The target is a bacterial protein containing a HicB-like antitoxin domain.

Target sequence: MSLQDYTTVIRPDDNGTYVAYIPAITGCHAWGQTPDEARAELINVFAMIQEEYAEKGLPMPHDVELVIANAS

Starting antibody Fv, with each chain numbered sequentially: VH: EVQLVESGGGLVQPGGSLRLSCAASGFTFSIYAMHWVRQAPGKGLEWVAEFDGEDGNTYYADSVKGRFTISADTSKNTAYLQMNSLRAEDTAVYYCARTSLRSSPYYPNRSMGYWGQGTLVTVSS VL: DIQMTQSPSSLSASVGDRVTITCRASQSVRRLLAWYQQKPGKAPKLLIYSADTLQSGVPSRFSGSRSGTDFTLTISSLQPEDFATYYCQQGYSDTVTFGQGTKVEIK

Co-folded model of the target and the binder:
Amino acid sequence: MSLQDYTTVIRPDDNGTYVAYIPAITGCHAWGQTPDEARAELINVFAMIQEEYAEKGLPMPHDVELVIANAS
Amino acid sequence: EVQLVESGGGLVQPGGSLRLSCAASGFTFSIYAMHWVRQAPGKGLEWVAEFDGEDGNTYYADSVKGRFTISADTSKNTAYLQMNSLRAEDTAVYYCARTSLRSSPYYPNRSMGYWGQGTLVTVSS
Amino acid sequence: DIQMTQSPSSLSASVGDRVTITCRASQSVRRLLAWYQQKPGKAPKLLIYSADTLQSGVPSRFSGSRSGTDFTLTISSLQPEDFATYYCQQGYSDTVTFGQGTKVEIK
Repeated sequence: MSLQDYTTVIRPDDNGTYVAYIPAITGCHAWGQTPDEARAELINVFAMIQEEYAEKGLPMPHDVELVIANAS
Repeated sequence: EVQLVESGGGLVQPGGSLRLSCAASGFTFSIYAMHWVRQAPGKGLEWVAEFDGEDGNTYYADSVKGRFTISADTSKNTAYLQMNSLRAEDTAVYYCARTSLRSSPYYPNRSMGYWGQGTLVTVSS
Repeated sequence: DIQMTQSPSSLSASVGDRVTITCRASQSVRRLLAWYQQKPGKAPKLLIYSADTLQSGVPSRFSGSRSGTDFTLTISSLQPEDFATYYCQQGYSDTVTFGQGTKVEIK
């Protein structure tokens, strides 16, 4: 499982910074002064989580299912 | 642009005290970790202390525990190192440094991408 | 504390040589290993973080690799500006530790 297999959310935080996170993976979040910086730190956090799952012999969680509701 | 400027170094007698300052600019202080790293003349790098701007936690090398205190004033964007009970072996250039990316308490990144110029502390009779 | 054993302590090389410096951790540091370059009278400069990720602005002749607790910094073709002292650094435990350094000198 690689980072691009997951939905990533980036949003502003209350203090003028940005948080990036992967909803499917609890605790996989990072902060930055710009959206790009938050995304870059998320890559490092994701790599640490990947190593934890591999060492424990556990499968990575599946991504969240994106449900698109069409307006009629 | 990220900038770090140390000050407060000087000559002090053994048993004395000094307070070092690290004035920072170009980043949000509260989302990064700040470090002090020292280098004795002709020797290698020695990590001294860390202040995590997010949660306020502090960490120290065993060689300085109980004598040195790292702190920060986020309103002034400044980190400090209070050095008490100084010894001759504390003689070194003291650098402040910031992590390349935000430190996380769960998944720390302590690679130090930004460094000041250093300030010399000499502990001598 | 996690001990970082760096080797060699010094080496002499010529411009154009391939240079390899190793660093061994006394226990797992995961991938939380950085490499620094330091020239006399200057602050250290970060080269590699997370074992093998090149810091922005660092020439591609520098590379890092990991095998368990053994880490390697490689300079593929040594340049005149690469004569310096190199340090590895672990950032996994509560206490950060550096290797003792490797001085790279001109032959």

All structures and binding effects here are computed predictions, not experimental measurements.

## Trial 1

Problem: What happens with heavy-chain Gly26Pro/Arg98Leu (CDR-H1 and CDR-H3) plus light-chain framework Tyr49Gln?

Solution: Predicted stability is about unchanged, so the starting design remains the parent, the best design so far. Light-chain Gln49 hydrogen-bonds to target Glu41, whereas tyrosine only grazed target Asn44. Neither heavy-chain position makes steady contact, before or after.

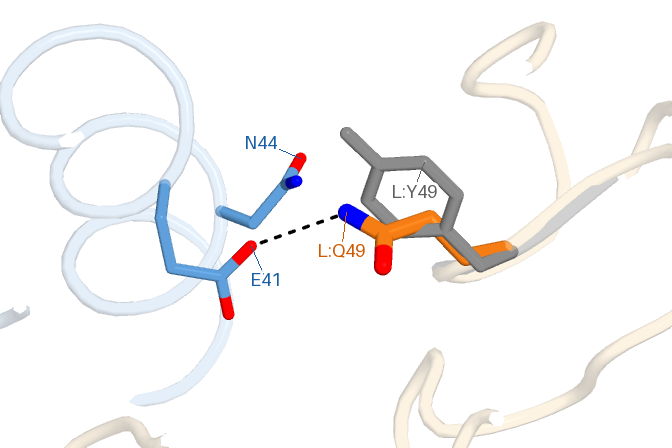
Light-chain Tyr49Gln near target Glu41 and Asn44, with the old binder overlaid on the new pose; old side chains are gray, new ones orange and target residues blue. These views use one predicted model apiece and draw its polar contacts as dashes; the description keeps to bonds found in a majority of the models.

## Trial 2

Problem: How does heavy-chain Glu54Phe in CDR-H2 fare?

Solution: It is predicted to be neutral and is not kept. Glutamate had no steady partner, and phenylalanine packs against target Trp31, but this aromatic contact brings no evident benefit.

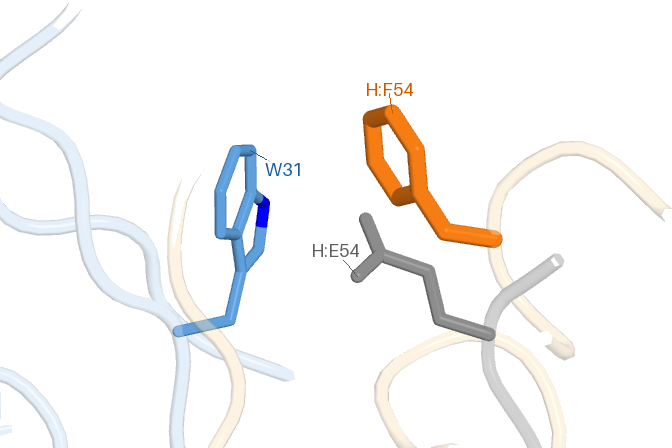
Heavy-chain Glu54Phe with target Trp31.

## Trial 3

Problem: What does light-chain Arg30Lys do in CDR-L1?

Solution: It is predicted to stabilize the complex, and the variant becomes the parent. Both residues form a salt bridge with target Glu55 and lie against Glu51, but lysine also packs on Met48 instead of Glu55. Its slimmer tip may fit this helical surface better while preserving the charge.

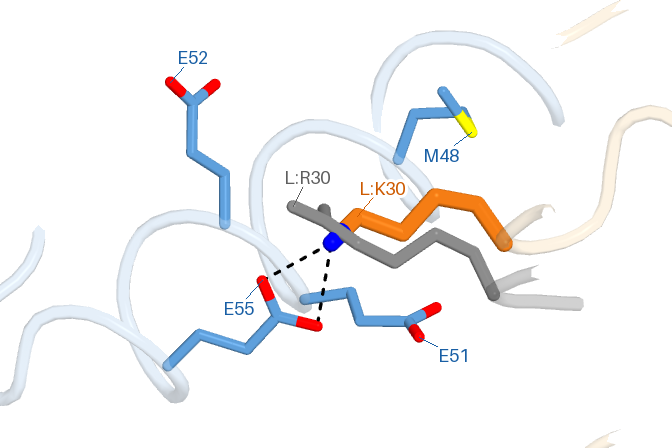
Light-chain Arg30Lys with target Met48, Glu51, Glu52 and Glu55.

## Trial 4

Problem: What is the effect of heavy-chain Tyr107His in CDR-H3?

Solution: It is predicted to destabilize the complex and is dropped. Histidine retains tyrosine's contacts with target Val45 and Met48 but loses Ile49 and the hydrogen bond to Glu52, probably because its reach is shorter.

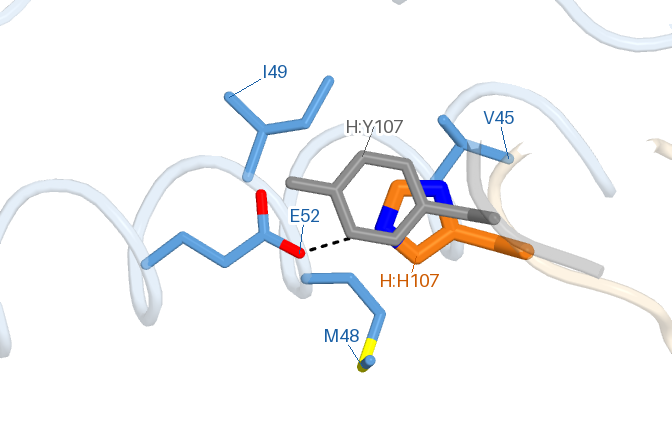
Heavy-chain Tyr107His with target Val45, Met48, Ile49 and Glu52.

## Trial 5

Problem: How does CDR-H3 respond to heavy-chain Arg102Phe/Pro105Leu/Tyr107Ile?

Solution: The set is predicted to destabilize the complex greatly, and the parent stays. No reliable binding arrangement emerges. In the parent, heavy-chain Arg102 pairs with target Asp13 and rests on Trp31, Pro105 brushes His29, and Tyr107 covers a hydrophobic helical patch. Any of these substitutions could be responsible.

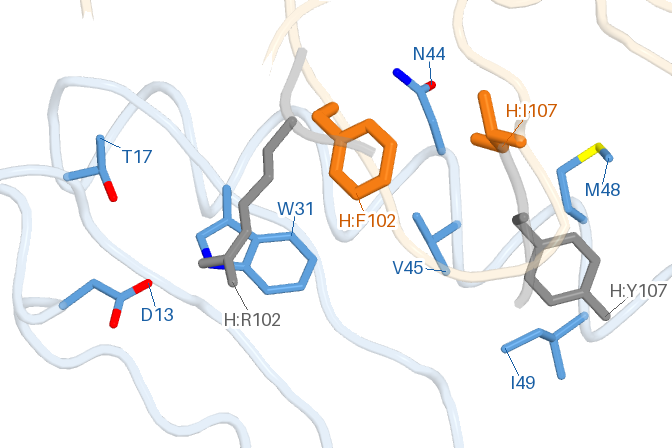
Heavy-chain Arg102Phe/Tyr107Ile with target Asp13, Trp31, Val45, Met48 and Ile49.

## Trial 6

Problem: What about heavy-chain Arg102Leu alone?

Solution: It is predicted to destabilize the complex and is discarded. Leucine still packs on target Trp31 but cannot form the salt bridge to Asp13, and light-chain Lys30 loses its packing on target Glu51. Hydrophobic contact alone seems a poor replacement for arginine here.

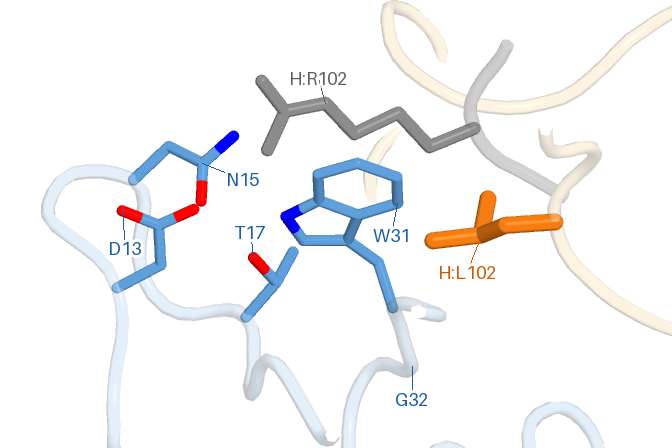
Heavy-chain Arg102Leu with target Asp13 and Trp31.

## Trial 7

Problem: What follows from heavy-chain Ser103Leu, next along CDR-H3?

Solution: The model predicts a destabilized complex, so serine stays. Serine grazes target Trp31, and leucine grazes both Trp31 and Glu41. These faint contacts do not explain the loss.

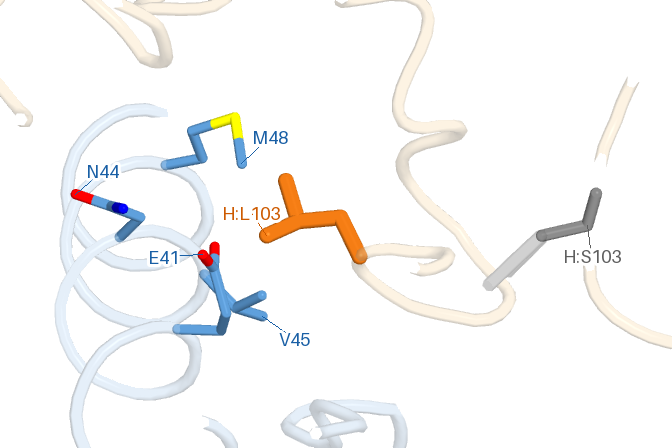
Heavy-chain Ser103Leu near target Glu41 and Asn44, with the old binder overlaid on the new pose.

## Trial 8

Problem: How does heavy-chain Ala33Tyr/Leu101Gly (CDR-H1 and CDR-H3) fare with light-chain Lys30Arg?

Solution: Predicted stability barely moves, and the parent stands. Light-chain Arg30 keeps only the salt bridge to target Glu55. Heavy-chain Gly101 gives up packing on target Glu41, position 33 still has no steady partner, and Arg102 loses target Asp13. New CDR-H1 contacts with target Thr17, Gly32 and Gln33 may compensate.

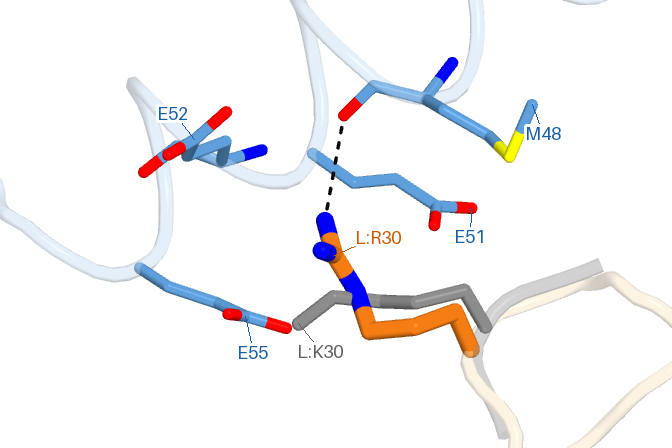
Light-chain Lys30Arg with target Met48, Glu51 and Glu55.

## Trial 9

Problem: What does light-chain Lys30Asn/Arg31Glu/Ser50Val do across CDR-L1 and CDR-L2?

Solution: It is predicted to destabilize the complex severely and is rejected. No dependable pose is found. Two positive charges disappear and a negative one arrives near target Glu51 and Glu55, so repulsion is plausible. Replacing light-chain Ser50, which sits against target Asn44, may also matter.

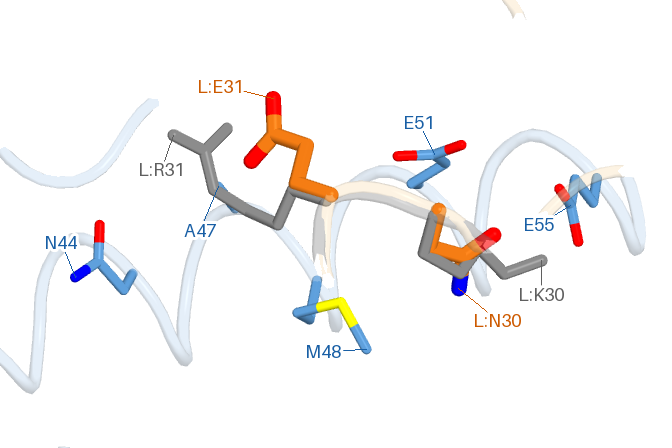
Light-chain Lys30Asn/Arg31Glu overlaid on the parent's pose, with target Ala47, Met48, Glu51 and Glu55.

## Trial 10

Problem: What comes of heavy-chain Ser104Ala/Tyr107Lys in CDR-H3 with light-chain Lys30Arg?

Solution: The combination is predicted to be neutral and is not adopted. Heavy-chain Lys107 holds none of tyrosine's contacts, but Tyr106 takes over hydrogen bonding to target Glu52, and Ala104 settles against target Trp31. Light-chain Arg30 pairs with both target Glu51 and Glu55. These gains may offset the missing ring.

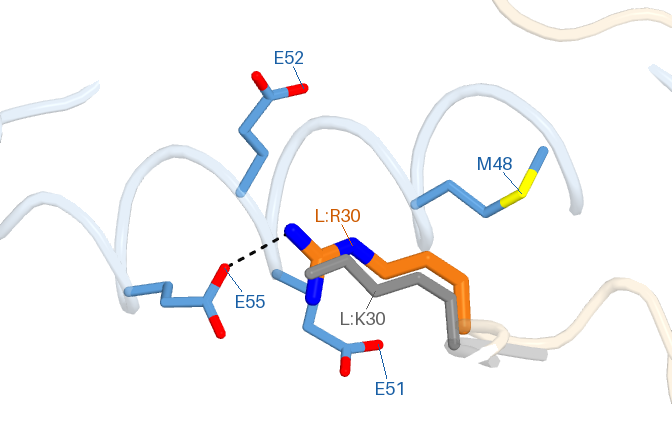
Light-chain Lys30Arg with target Met48, Glu51, Glu52 and Glu55.

## Trial 11

Problem: What happens with heavy-chain Arg102Lys plus light-chain Ser28Gln/Tyr49Phe?

Solution: Strong destabilization is predicted, so the parent is retained. The variant cannot be placed reliably on the target. Light-chain Ser28 and Tyr49 made little or no contact, so suspicion falls on heavy-chain Arg102, whose flat guanidinium group may suit target Asp13 and Trp31 better than lysine's amine. The trial does not isolate it.

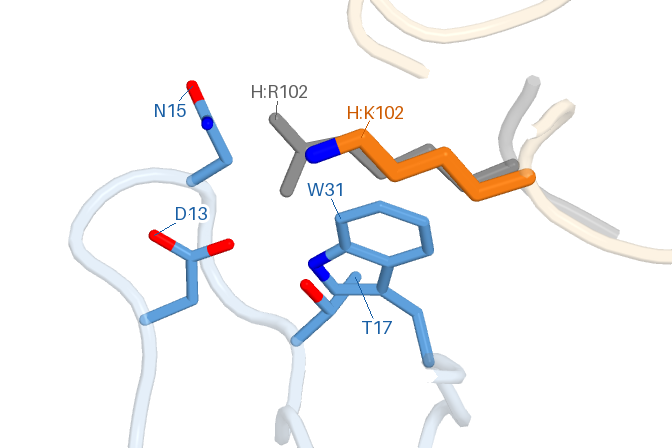
Heavy-chain Arg102Lys overlaid on the parent's pose, with target Asp13 and Trp31.

## Trial 12

Problem: How does light-chain Leu32Met in CDR-L1 compare?

Solution: It is predicted to destabilize the complex, and leucine stays. Both side chains pack on target Met48, but light-chain Lys30 now loses Met48 and heavy-chain Tyr106 loses target Gly27. Branched leucine may support its neighbors better than flexible methionine.

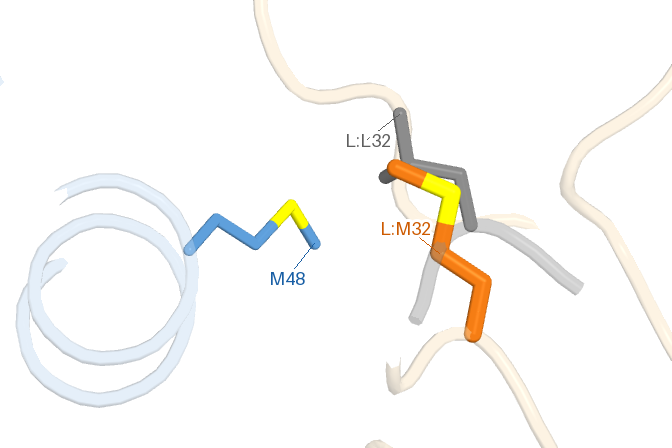
Light-chain Leu32Met with target Met48.

## Trial 13

Problem: What is the effect of heavy-chain Ile31Ser in CDR-H1?

Solution: Stability is predicted to stay about level, and the parent is unchanged. Isoleucine packs on target Asn15, which serine only brushes, suggesting that this loop contact contributes little.

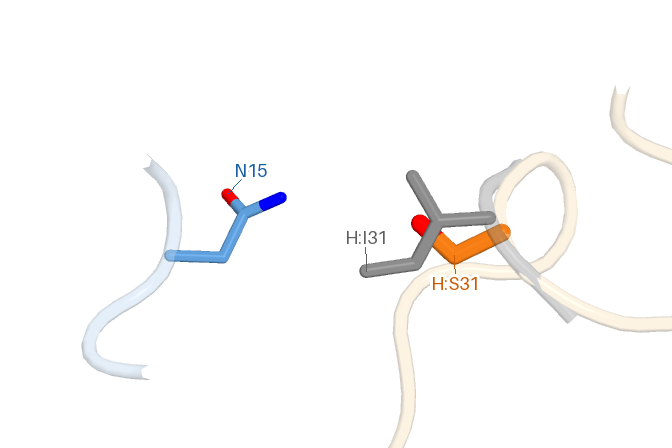
Heavy-chain Ile31Ser with target Asn15.

## Trial 14

Problem: What does heavy-chain Ile31Asp/Leu101Gly do together with light-chain Arg31Leu in CDR-L1?

Solution: The set is predicted to stabilize the complex greatly, and all three substitutions enter the parent. Light-chain Leu31 packs on target Ala47 and Met48 as arginine did, and may suit that nonpolar pair better. Heavy-chain Asp31 and Gly101 give up packing on target Asn15 and Glu41, respectively. Heavy-chain Pro105 gains target Gly27 and Tyr106 gains Glu52, while Tyr107 leaves Met48. No single substitution can be credited.

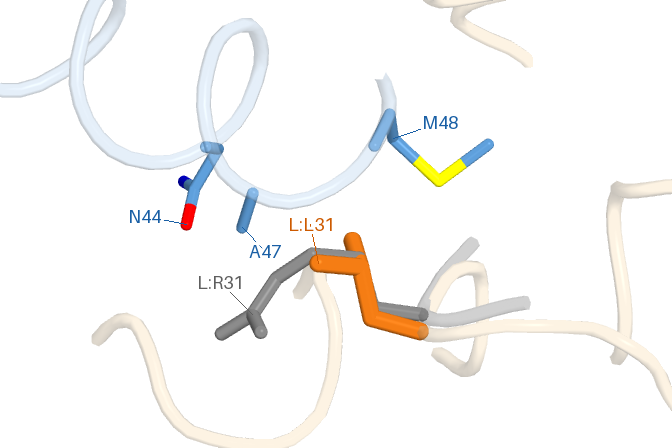
Light-chain Arg31Leu with target Asn44, Ala47 and Met48.

## Trial 15

Problem: How does heavy-chain Pro105Asp in CDR-H3 fare with light-chain Lys30Arg/Leu31Arg?

Solution: Together they are predicted to destabilize the complex and are set aside. The light-chain arginines preserve the parent's contacts. Heavy-chain Asp105 loses proline's packing on target Gly27 and His29, and Ser104 also loses His29. A looser loop is one possible cause, though the arginines may contribute.

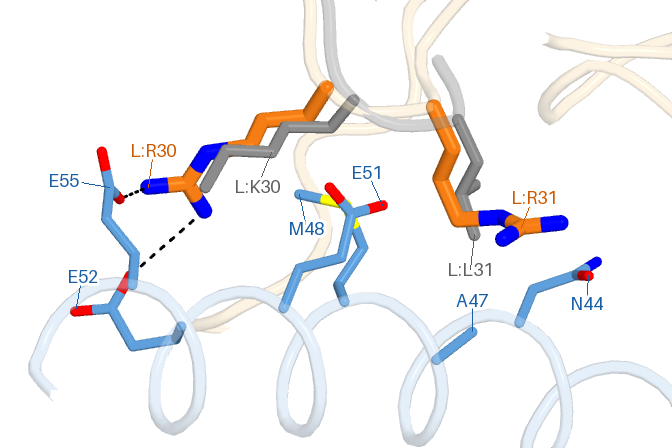
Light-chain Lys30Arg/Leu31Arg with target Ala47, Met48, Glu51, Glu52 and Glu55.

## Trial 16

Problem: What follows from heavy-chain Thr28Ile/Tyr106Gly (CDR-H1 and CDR-H3) plus light-chain Ser50Ala?

Solution: The complex is predicted to be heavily destabilized, so the parent stays. No credible pose results. Removing the heavy-chain Tyr106 ring, which spans target Gly27, Ile49 and Glu52, is the likeliest cause. However, light-chain Ser50 also touched target Asn44, and heavy-chain Thr28 grazed Asn15.

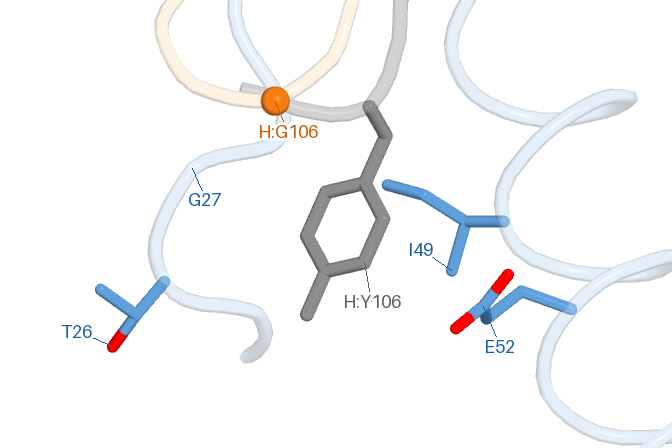
Heavy-chain Tyr106Gly overlaid on the parent's pose, with target Gly27, Ile49 and Glu52.

## Trial 17

Problem: What does heavy-chain Asp31Asn/Ser103Arg/Tyr107Gly do across CDR-H1 and CDR-H3?

Solution: It is predicted to destabilize the complex sharply and is not kept. Heavy-chain positions 31 and 103 remain marginal contacts. Heavy-chain Gly107 scarcely reaches target Val45, where tyrosine packed on Asn44 and Val45, and Pro105 loses target Gly27. Lost packing probably contributes, although the substitutions are not separated.

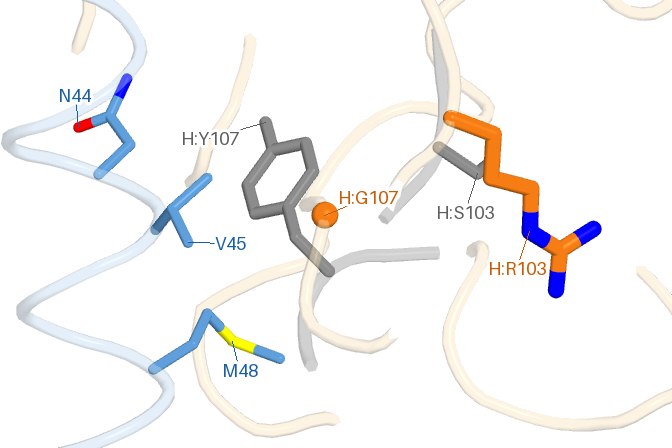
Heavy-chain Ser103Arg/Tyr107Gly with target Asn44, Val45 and Met48.

## The resulting design

The best design comes from trial 14. It carries heavy-chain Ile31Asp/Leu101Gly and light-chain Arg30Lys/Arg31Leu, and is predicted to form a far more stable complex than the starting antibody.

Its sequence: VH: EVQLVESGGGLVQPGGSLRLSCAASGFTFSDYAMHWVRQAPGKGLEWVAEFDGEDGNTYYADSVKGRFTISADTSKNTAYLQMNSLRAEDTAVYYCARTSGRSSPYYPNRSMGYWGQGTLVTVSS VL: DIQMTQSPSSLSASVGDRVTITCRASQSVKLLLAWYQQKPGKAPKLLIYSADTLQSGVPSRFSGSRSGTDFTLTISSLQPEDFATYYCQQGYSDTVTFGQGTKVEIK

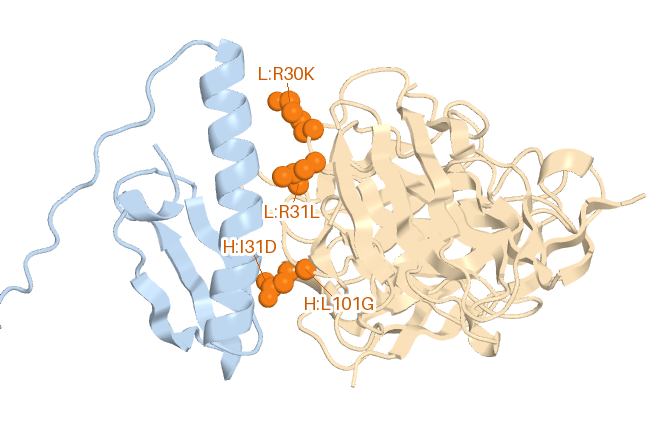
The whole final complex, with the target pale blue, the binder pale orange and side chains that differ from the start as orange spheres.

## What this target wants

The predictions favor nonpolar packing on the target's helix, bordered by positive charge. Light-chain Leu31 and Leu32 cover target Met48, with Leu31 also reaching Ala47. Light-chain Lys30 pairs with target Glu52 and Glu55, and Arg66 with Glu51. Light-chain Tyr49, Ser50 and Thr53 supply polar groups beside target Glu41 and Asn44.

In CDR-H3, the predictions favor heavy-chain Arg102 against target Trp31, even though its salt bridge to Asp13 comes and goes. They also favor serine at 103, Pro105 against target Gly27 and His29, and tyrosines at 106 and 107 along the helix, although Tyr107's loss was tolerated in one combination.

The predictions argue against heavy-chain Leu102, Leu103 and His107, and against light-chain Met32. Less certainly, since the evidence comes from combined substitutions, they discourage acidic residues near the target's glutamates and glycine in place of either CDR-H3 tyrosine at 106 or 107.